Nanobody design against a Bacillaceae DUF2508 domain-containing protein

Target, the DUF2508 domain-containing protein: MFFRKKQKLSAAYDEKLIVLLDRSQKEWFQHRELLRLSFEQNDELEAQTKAAQAKYFFLFREAKKRKIRIKE

Starting nanobody, numbered sequentially along the chain: QVQLVESGGGLVQPGGSLRLSCAASGSTVSNYVMGWYRQAPGEQRESVASMFPDGGIDYADSVKGRFTISRDNAKNTVALQMNSLKPEDTAVYYCHAEDPLYIFGPDYWGQGTQVTVSS

In silico complex, binder last:
Amino acid sequence: MFFRKKQKLSAAYDEKLIVLLDRSQKEWFQHRELLRLSFEQNDELEAQTKAAQAKYFFLFREAKKRKIRIKE
Amino acid sequence: QVQLVESGGGLVQPGGSLRLSCAASGSTVSNYVMGWYRQAPGEQRESVASMFPDGGIDYADSVKGRFTISRDNAKNTVALQMNSLKPEDTAVYYCHAEDPLYIFGPDYWGQGTQVTVSS
């Protein structure tokens, strides 16, 4: 029971991290596209884009530390 | 496809310096997670330094303060400046690249360059 519970919690954490990676990448790309299409300089959108990028790379570093390898 | 070619390895005395360079083709170094790894005989390959597209840099504890990773976007190269070299730094050094836009895509490796620190 304990061994299976520990494995289940670890796998659940990894699945959550994968979902967060995917979501944060999509959020970053959405902000990046909005910034690219911006007609005028937009400091708030630029800051939001940089924040979204930083969030993605924070999560990317976490996934590498856990040696998570997910194909397609 | 990404190709990486390392250069700059050699024989150096303790306390000396070397600068490694990695020329990349098939990728833009500023868009990739670029890194240096090393492997000494009989040991596992270990991360030495990594540079992320957002400007983040990670160093192994054993090289902090002595090694500096940098990139030159115009030449599409990544460098590792190695100062205060110790015999423990003797290894084959590998350039490494990973495209973070393909979260779990392939790693790319160079052929390696030998660094030997010896009296």

Every structure and binding outcome described here was computed, and none was measured.

Candidate 1. According to the prediction, P53A and G56D in CDR2 with L101F in CDR3 made the starting nanobody worse at holding the target. Neither version had a reliable pose, so contacts could not explain the difference.

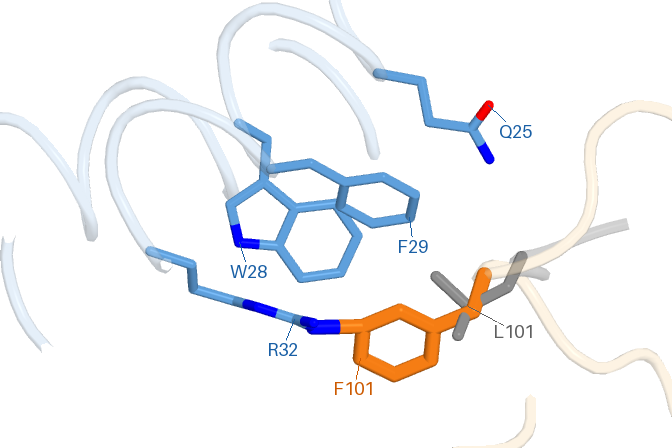
L101F near target Q25, W28, F29 and R32, with the old side chain gray, the new one orange and target residues blue. In every panel, a dashed line is a polar contact in that particular model; the discussion ignores those that don't recur across predictions.

Candidate 2. When P53G, D54N and G56N were introduced into CDR2, the computed verdict for binding was impairment. They removed a rigid proline and a negative charge and moved a glycine, but placement on the target remained uncertain. The start stayed the running best.

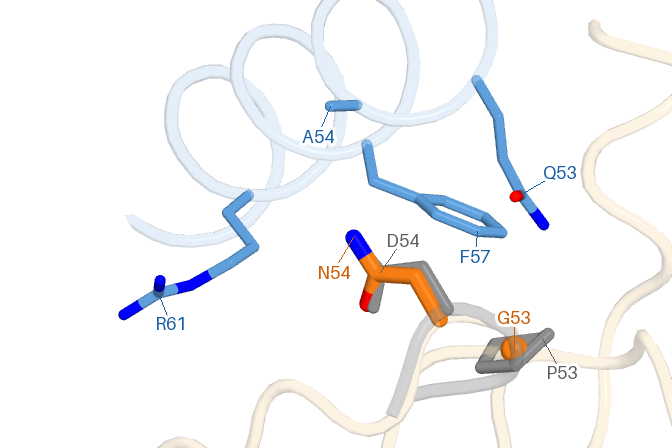
D54N and P53G near target Q53, A54, F57 and R61.

Candidate 3. As a result of G56P in CDR2 with E98D and F104L in CDR3, predicted affinity decreased. Proline restricted the backbone and both CDR3 side chains shrank, but again there was no trustworthy pose to interpret.

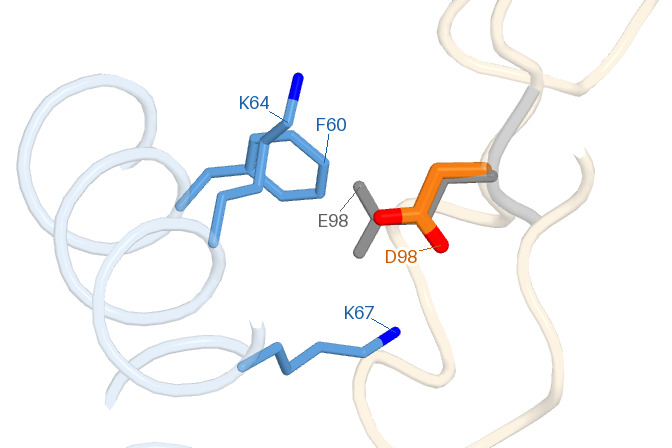
E98D near target F60, K64 and K67, with the old binder laid onto the new pose.

Candidate 4. In the prediction, V33Y in CDR1 left the binder about equally good at holding the target. The larger aromatic side chain did not by itself establish a pose, and it was not kept.

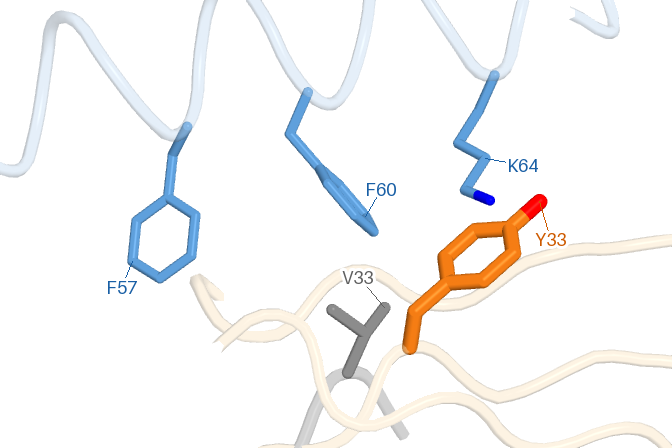
V33Y near target F57, F60 and K64.

Candidate 5. With G56S in CDR2 and P100L and I103P in CDR3, the modelled verdict was a large improvement, and this became the running best. A credible pose emerged. Binder L100 nestled against target W28, Y56, F57 and F60, and its backbone hydrogen-bonded to that tyrosine. Binder P103 lay against target L21 and F60, while binder S56 hydrogen-bonded to target R61. Leucine suits such an aromatic patch, and relocating the proline may have reshaped CDR3, though no mutation was tested alone.

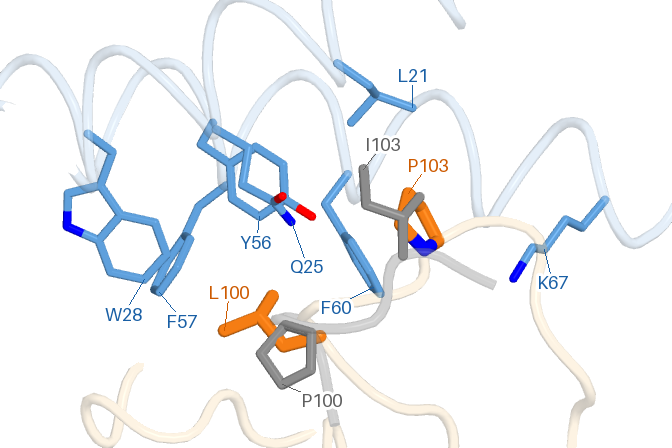
P100L and I103P near target L21, Q25, W28, Y56, F57, F60 and K67.

Candidate 6. Following S56D in CDR2 with E98W and L101H in CDR3, expected affinity fell sharply. Binder E98 had touched target F60 and formed a salt bridge with target K64, which tryptophan cannot do. Binder L101 had rested on target F29, and S56 had bonded to target R61. The new pose was unreliable, and the loss could not be assigned to one mutation.

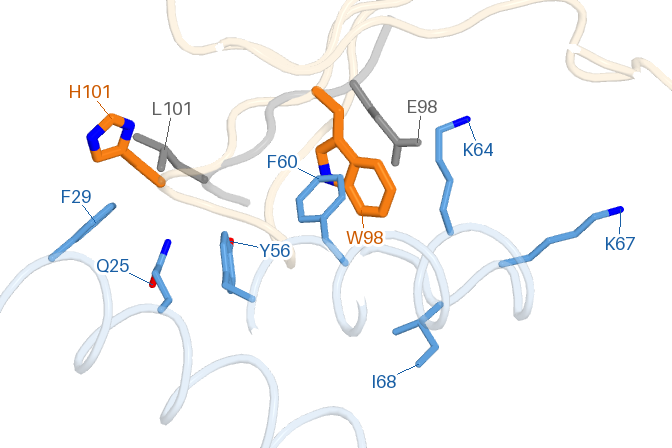
E98W and L101H near target Q25, F29, Y56, F60, K64, K67 and I68.

Candidate 7. The prediction was that S50G and F52W in CDR2 with D107V in CDR3 made the binder worse at holding the target. Binder W52 met target F57, F60 and R61, as the phenylalanine had. The faint contacts of binder S50 with target K64 and binder D107 with target K71 disappeared, as did packing between binder D58 and target R61. The bigger ring gained no new partner.

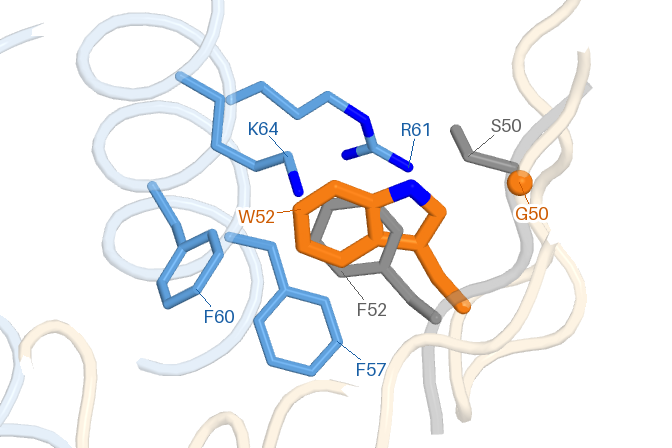
F52W and S50G near target F57, F60, R61 and K64.

Candidate 8. Once F52Y in CDR2 and Y102W and D107Q in CDR3 were introduced, the predicted verdict was impairment. No dependable pose remained. Binder Y102 and D107 had made little contact, whereas F52 had lain against target F57, F60 and R61. An added hydroxyl may have fitted poorly there, but it was not tested separately.

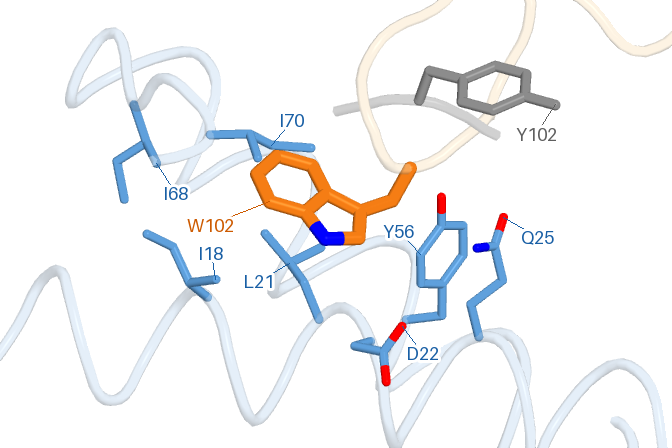
Y102W near target I18, L21, D22, Q25, Y56, I68 and I70.

Candidate 9. As a result of L101V in CDR3, computed affinity decreased. Valine still touched target F29, but the backbone hydrogen bond to target Q25 was lost. Binder P103 shifted from target F60 toward Q25, and binder P53 gained target F57. Binder F104 lost target I18, and binder D54 lost its hydrogen bond to target Q53. The shorter, β-branched side chain may have altered how the loop sat.

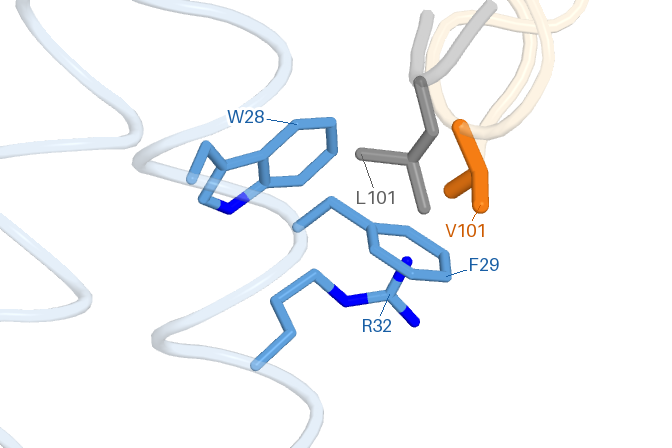
L101V near target W28, F29 and R32, with the old binder laid onto the new pose.

Candidate 10. According to the model, F52K in CDR2 with L101N and F104W in CDR3 made the binder far worse at holding the target. It could no longer be placed with confidence. Lysine put a positive charge where the ring had met target R61, and asparagine replaced the hydrophobic contact with target F29. Tryptophan enlarged a residue that had touched target I18 and L21. Any of these could have contributed.

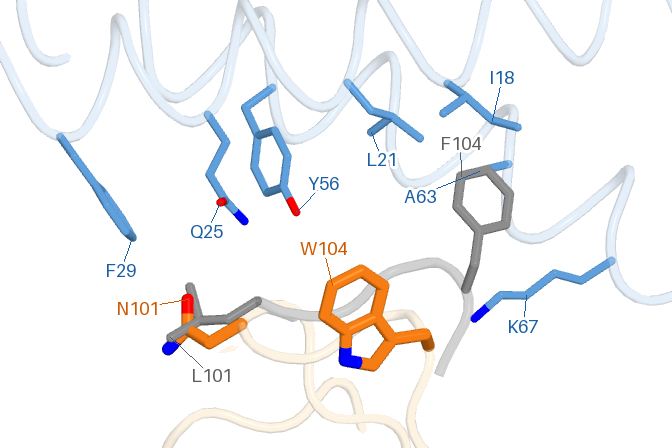
F104W and L101N near target I18, L21, Q25, F29, Y56, A63 and K67, with the variant laid onto the earlier design's pose.

Candidate 11. When S30D, N31D and V33Y were introduced into CDR1, the predicted verdict was improvement, and all were carried into the running best. Binder N31 had made no lasting contact, but D31 lay against target W28 and formed a salt bridge with target R32. Binder Y33 kept valine's contact with target F60 and also reached K64, while binder D30 had no steady partner. Some neighbouring contacts shifted, and the hydrogen bond from binder Y37 to target K64 was lost. V33Y had made no clear difference in candidate 4, but that background lacked a settled pose.

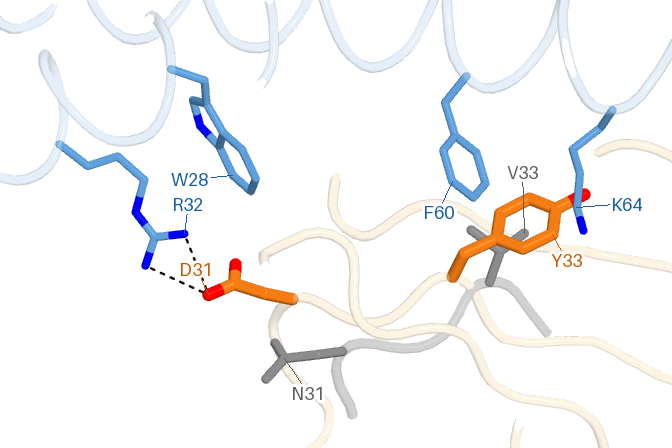
V33Y and N31D near target W28, R32, F60 and K64.

Candidate 12. As a result of D31S in CDR1, modelled affinity dropped steeply. The short, neutral serine kept neither the salt bridge to target R32 nor the packing on target W28. This lone mutation suggested that binder D31 had supplied an important part of the preceding gain.

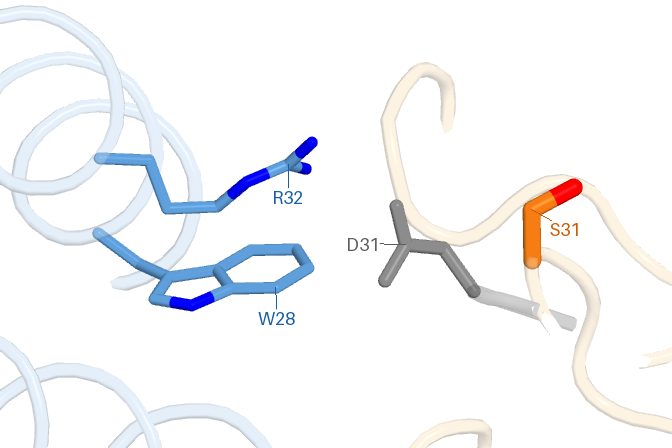
D31S near target W28 and R32.

Candidate 13. In the prediction, Y33N in CDR1, F52D in CDR2 and P103G in CDR3 made the binder much worse at holding the target. The pose became uncertain. Both aromatic residues had covered target F60, a surface that small polar groups probably suited poorly. Glycine also removed the rigid ring that had rested on target Q25 and Y56.

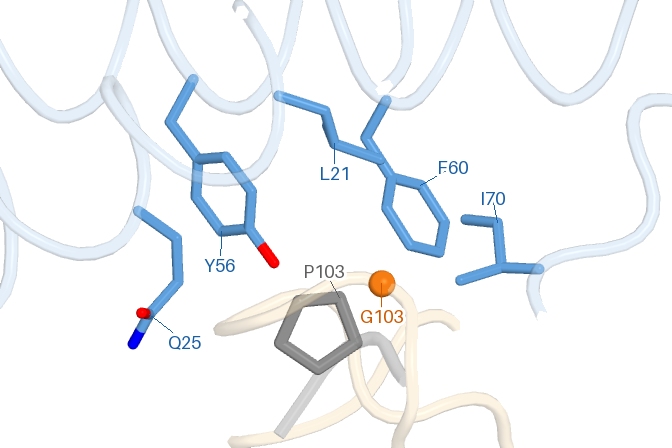
P103G near target L21, Q25, Y56, F60 and I70, with the variant laid onto the earlier design's pose.

Candidate 14. With D31R in CDR1, F52N in CDR2 and F104Y in CDR3, the computed verdict was severe impairment. No reliable pose was found. Arginine reversed the charge that had paired with target R32, and asparagine removed hydrophobic cover from target F57 and F60. Both were plausible causes. The effect of adding a hydroxyl to binder F104, which had touched target I18, D22 and I70, could not be separated.

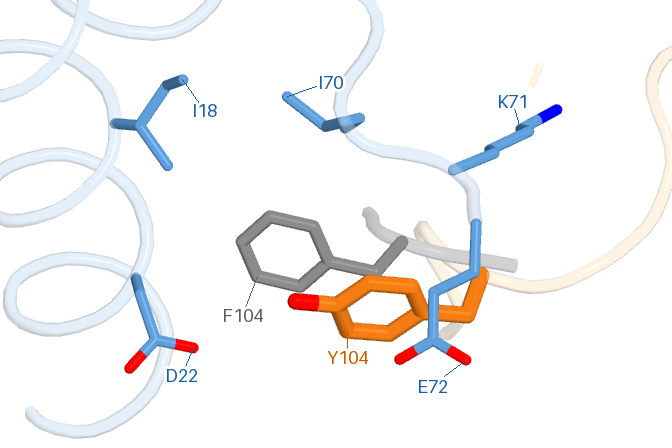
F104Y near target I18, D22, I70, K71 and E72.

Candidate 15. Following P103H in CDR3, predicted affinity decreased greatly. Proline had touched target Q25 and Y56, whereas histidine met target D22, Q25 and I70. Binder L100 gained a backbone hydrogen bond to target Q25, and binder D107 reached target K71. However, binder F104 lost target D22, and the salt bridge from binder D31 to target R32 broke. Proline may therefore have held CDR3 in a shape that also positioned the rest of the binder.

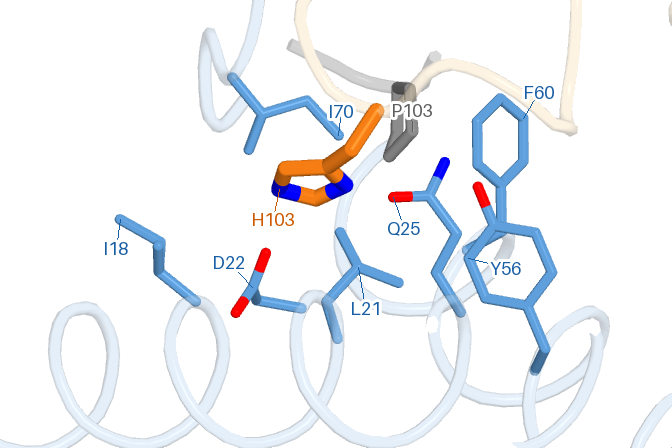
P103H near target I18, L21, D22, Q25, Y56, F60 and I70.

Candidate 16. According to the prediction, F52W and P53W in CDR2 with L100S in CDR3 made the binder far worse at holding the target. The pose was no longer credible. Serine could hardly replace leucine among target W28, Y56, F57 and F60, and the adjacent tryptophans may have crowded target F57.

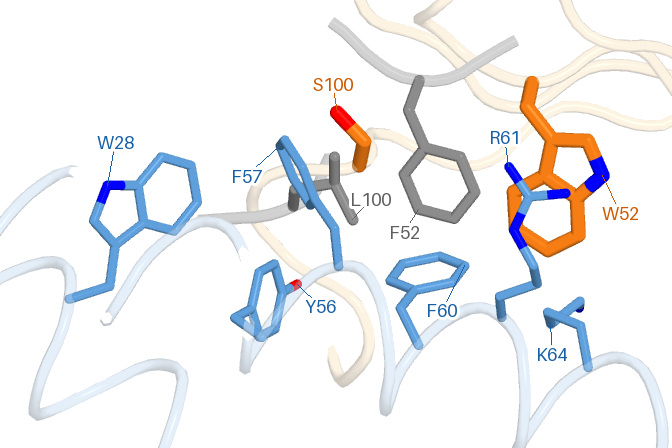
L100S and F52W near target W28, Y56, F57, F60, R61 and K64.

Candidate 17. When F52L was introduced into CDR2, the modelled verdict was improvement, making this the running best. Leucine retained the contacts with target F57, F60 and R61, so an aromatic ring was not required. Binder E98 left target F60 and gained a salt bridge to target R69. Binder Y102 reached target F29, binder S56 changed from hydrogen bonding to packing on target R61, and binder F104 lost target I18. The smaller hydrophobic side chain may have let the loops settle more favorably.

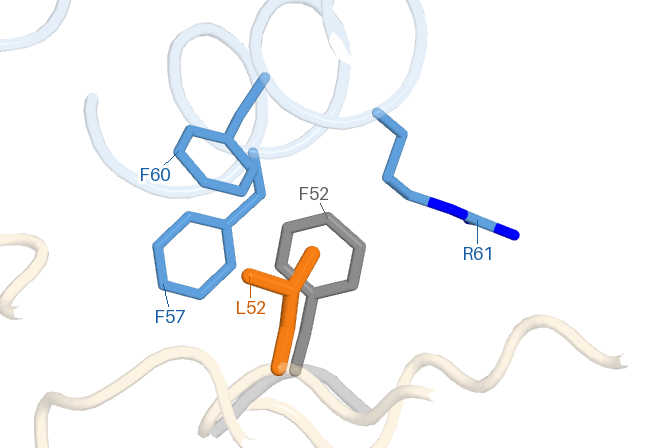
F52L near target F57, F60 and R61.

Candidate 18. After Y33L in CDR1 with L52F and I57T in CDR2, expected affinity roughly held. Binder L33 still touched target F60 and K64, and binder F52 kept the same partners as leucine. Binder T57 lost isoleucine's glancing contact with target R61. Binder E98 returned to target F60 and lost its bridge to R69, while binder S56 regained its hydrogen bond to target R61. These effects may have offset one another, and the running best was unchanged.

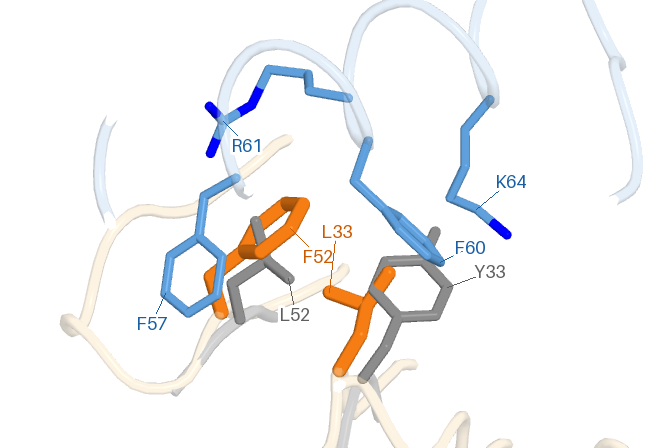
L52F and Y33L near target F57, F60, R61 and K64.

Candidate 19. In the model, L52H and P53L in CDR2 with L101Y in CDR3 made the binder much worse at holding the target. Its placement became unreliable. Histidine brought polarity to target F57 and F60, and leucine replaced the proline resting on F57. Tyrosine added bulk where binder L101 had met target W28. Their individual effects were unresolved.

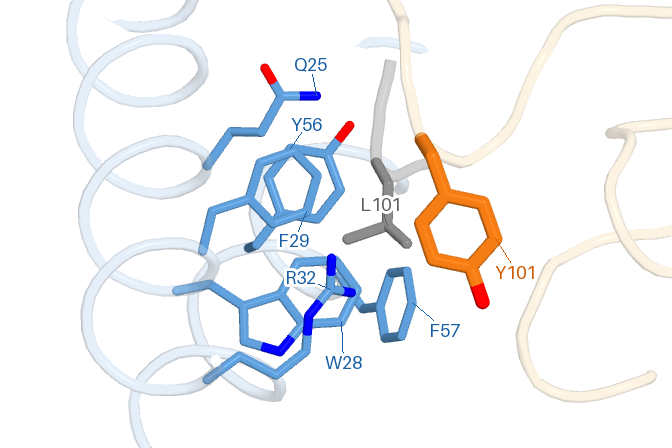
L101Y near target Q25, W28, F29, R32, Y56 and F57.

The best design overall was candidate 17, carrying S30D, N31D, V33Y, F52L, G56S, P100L and I103P. It was predicted to bind far better than the start, with moderate confidence in its interface.

Final nanobody: QVQLVESGGGLVQPGGSLRLSCAASGSTVDDYYMGWYRQAPGEQRESVASMLPDGSIDYADSVKGRFTISRDNAKNTVALQMNSLKPEDTAVYYCHAEDLLYPFGPDYWGQGTQVTVSS

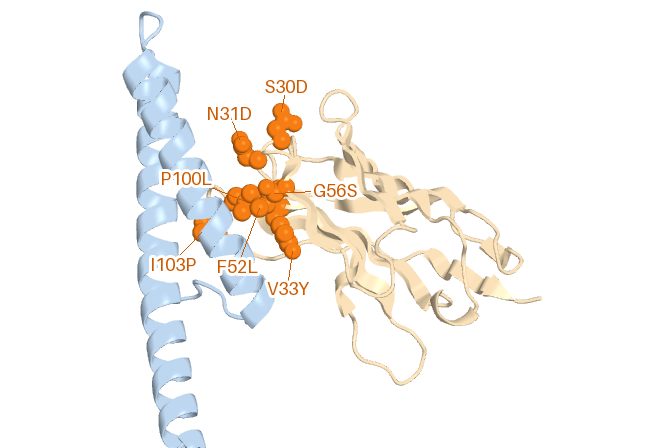
The whole final complex, with the target pale blue, the binder pale orange and side chains that differ from the start as orange spheres.

The predictions favored hydrophobic cover for the target's helical aromatic patch of W28, Y56, F57 and F60. Binder L100 spanned that patch, supported by leucine at position 52 and by Y33, where leucine also appeared workable. Within CDR3, single mutations supported L101 over valine and P103 over histidine, both beside target Q25. Binder F104 lay against the target's terminal loop at I70, K71 and E72.

Around the patch, the predictions favored acidic residues facing the target's positive charges. Binder D31 paired with target R32 and had the most direct support. Binder D58 paired with target R61, binder E98 with target K64 and R69, and binder D107 with target R69. Added acid was not enough in itself, since candidates with aspartate at binder position 52 or 56 fared worse.

The clearest things to avoid, by these predictions, were losing the binder's D31, shortening L101 and replacing P103. Polar, charged or oversized side chains at binder position 52 and serine at 100 also accompanied losses, although only in combination with other mutations.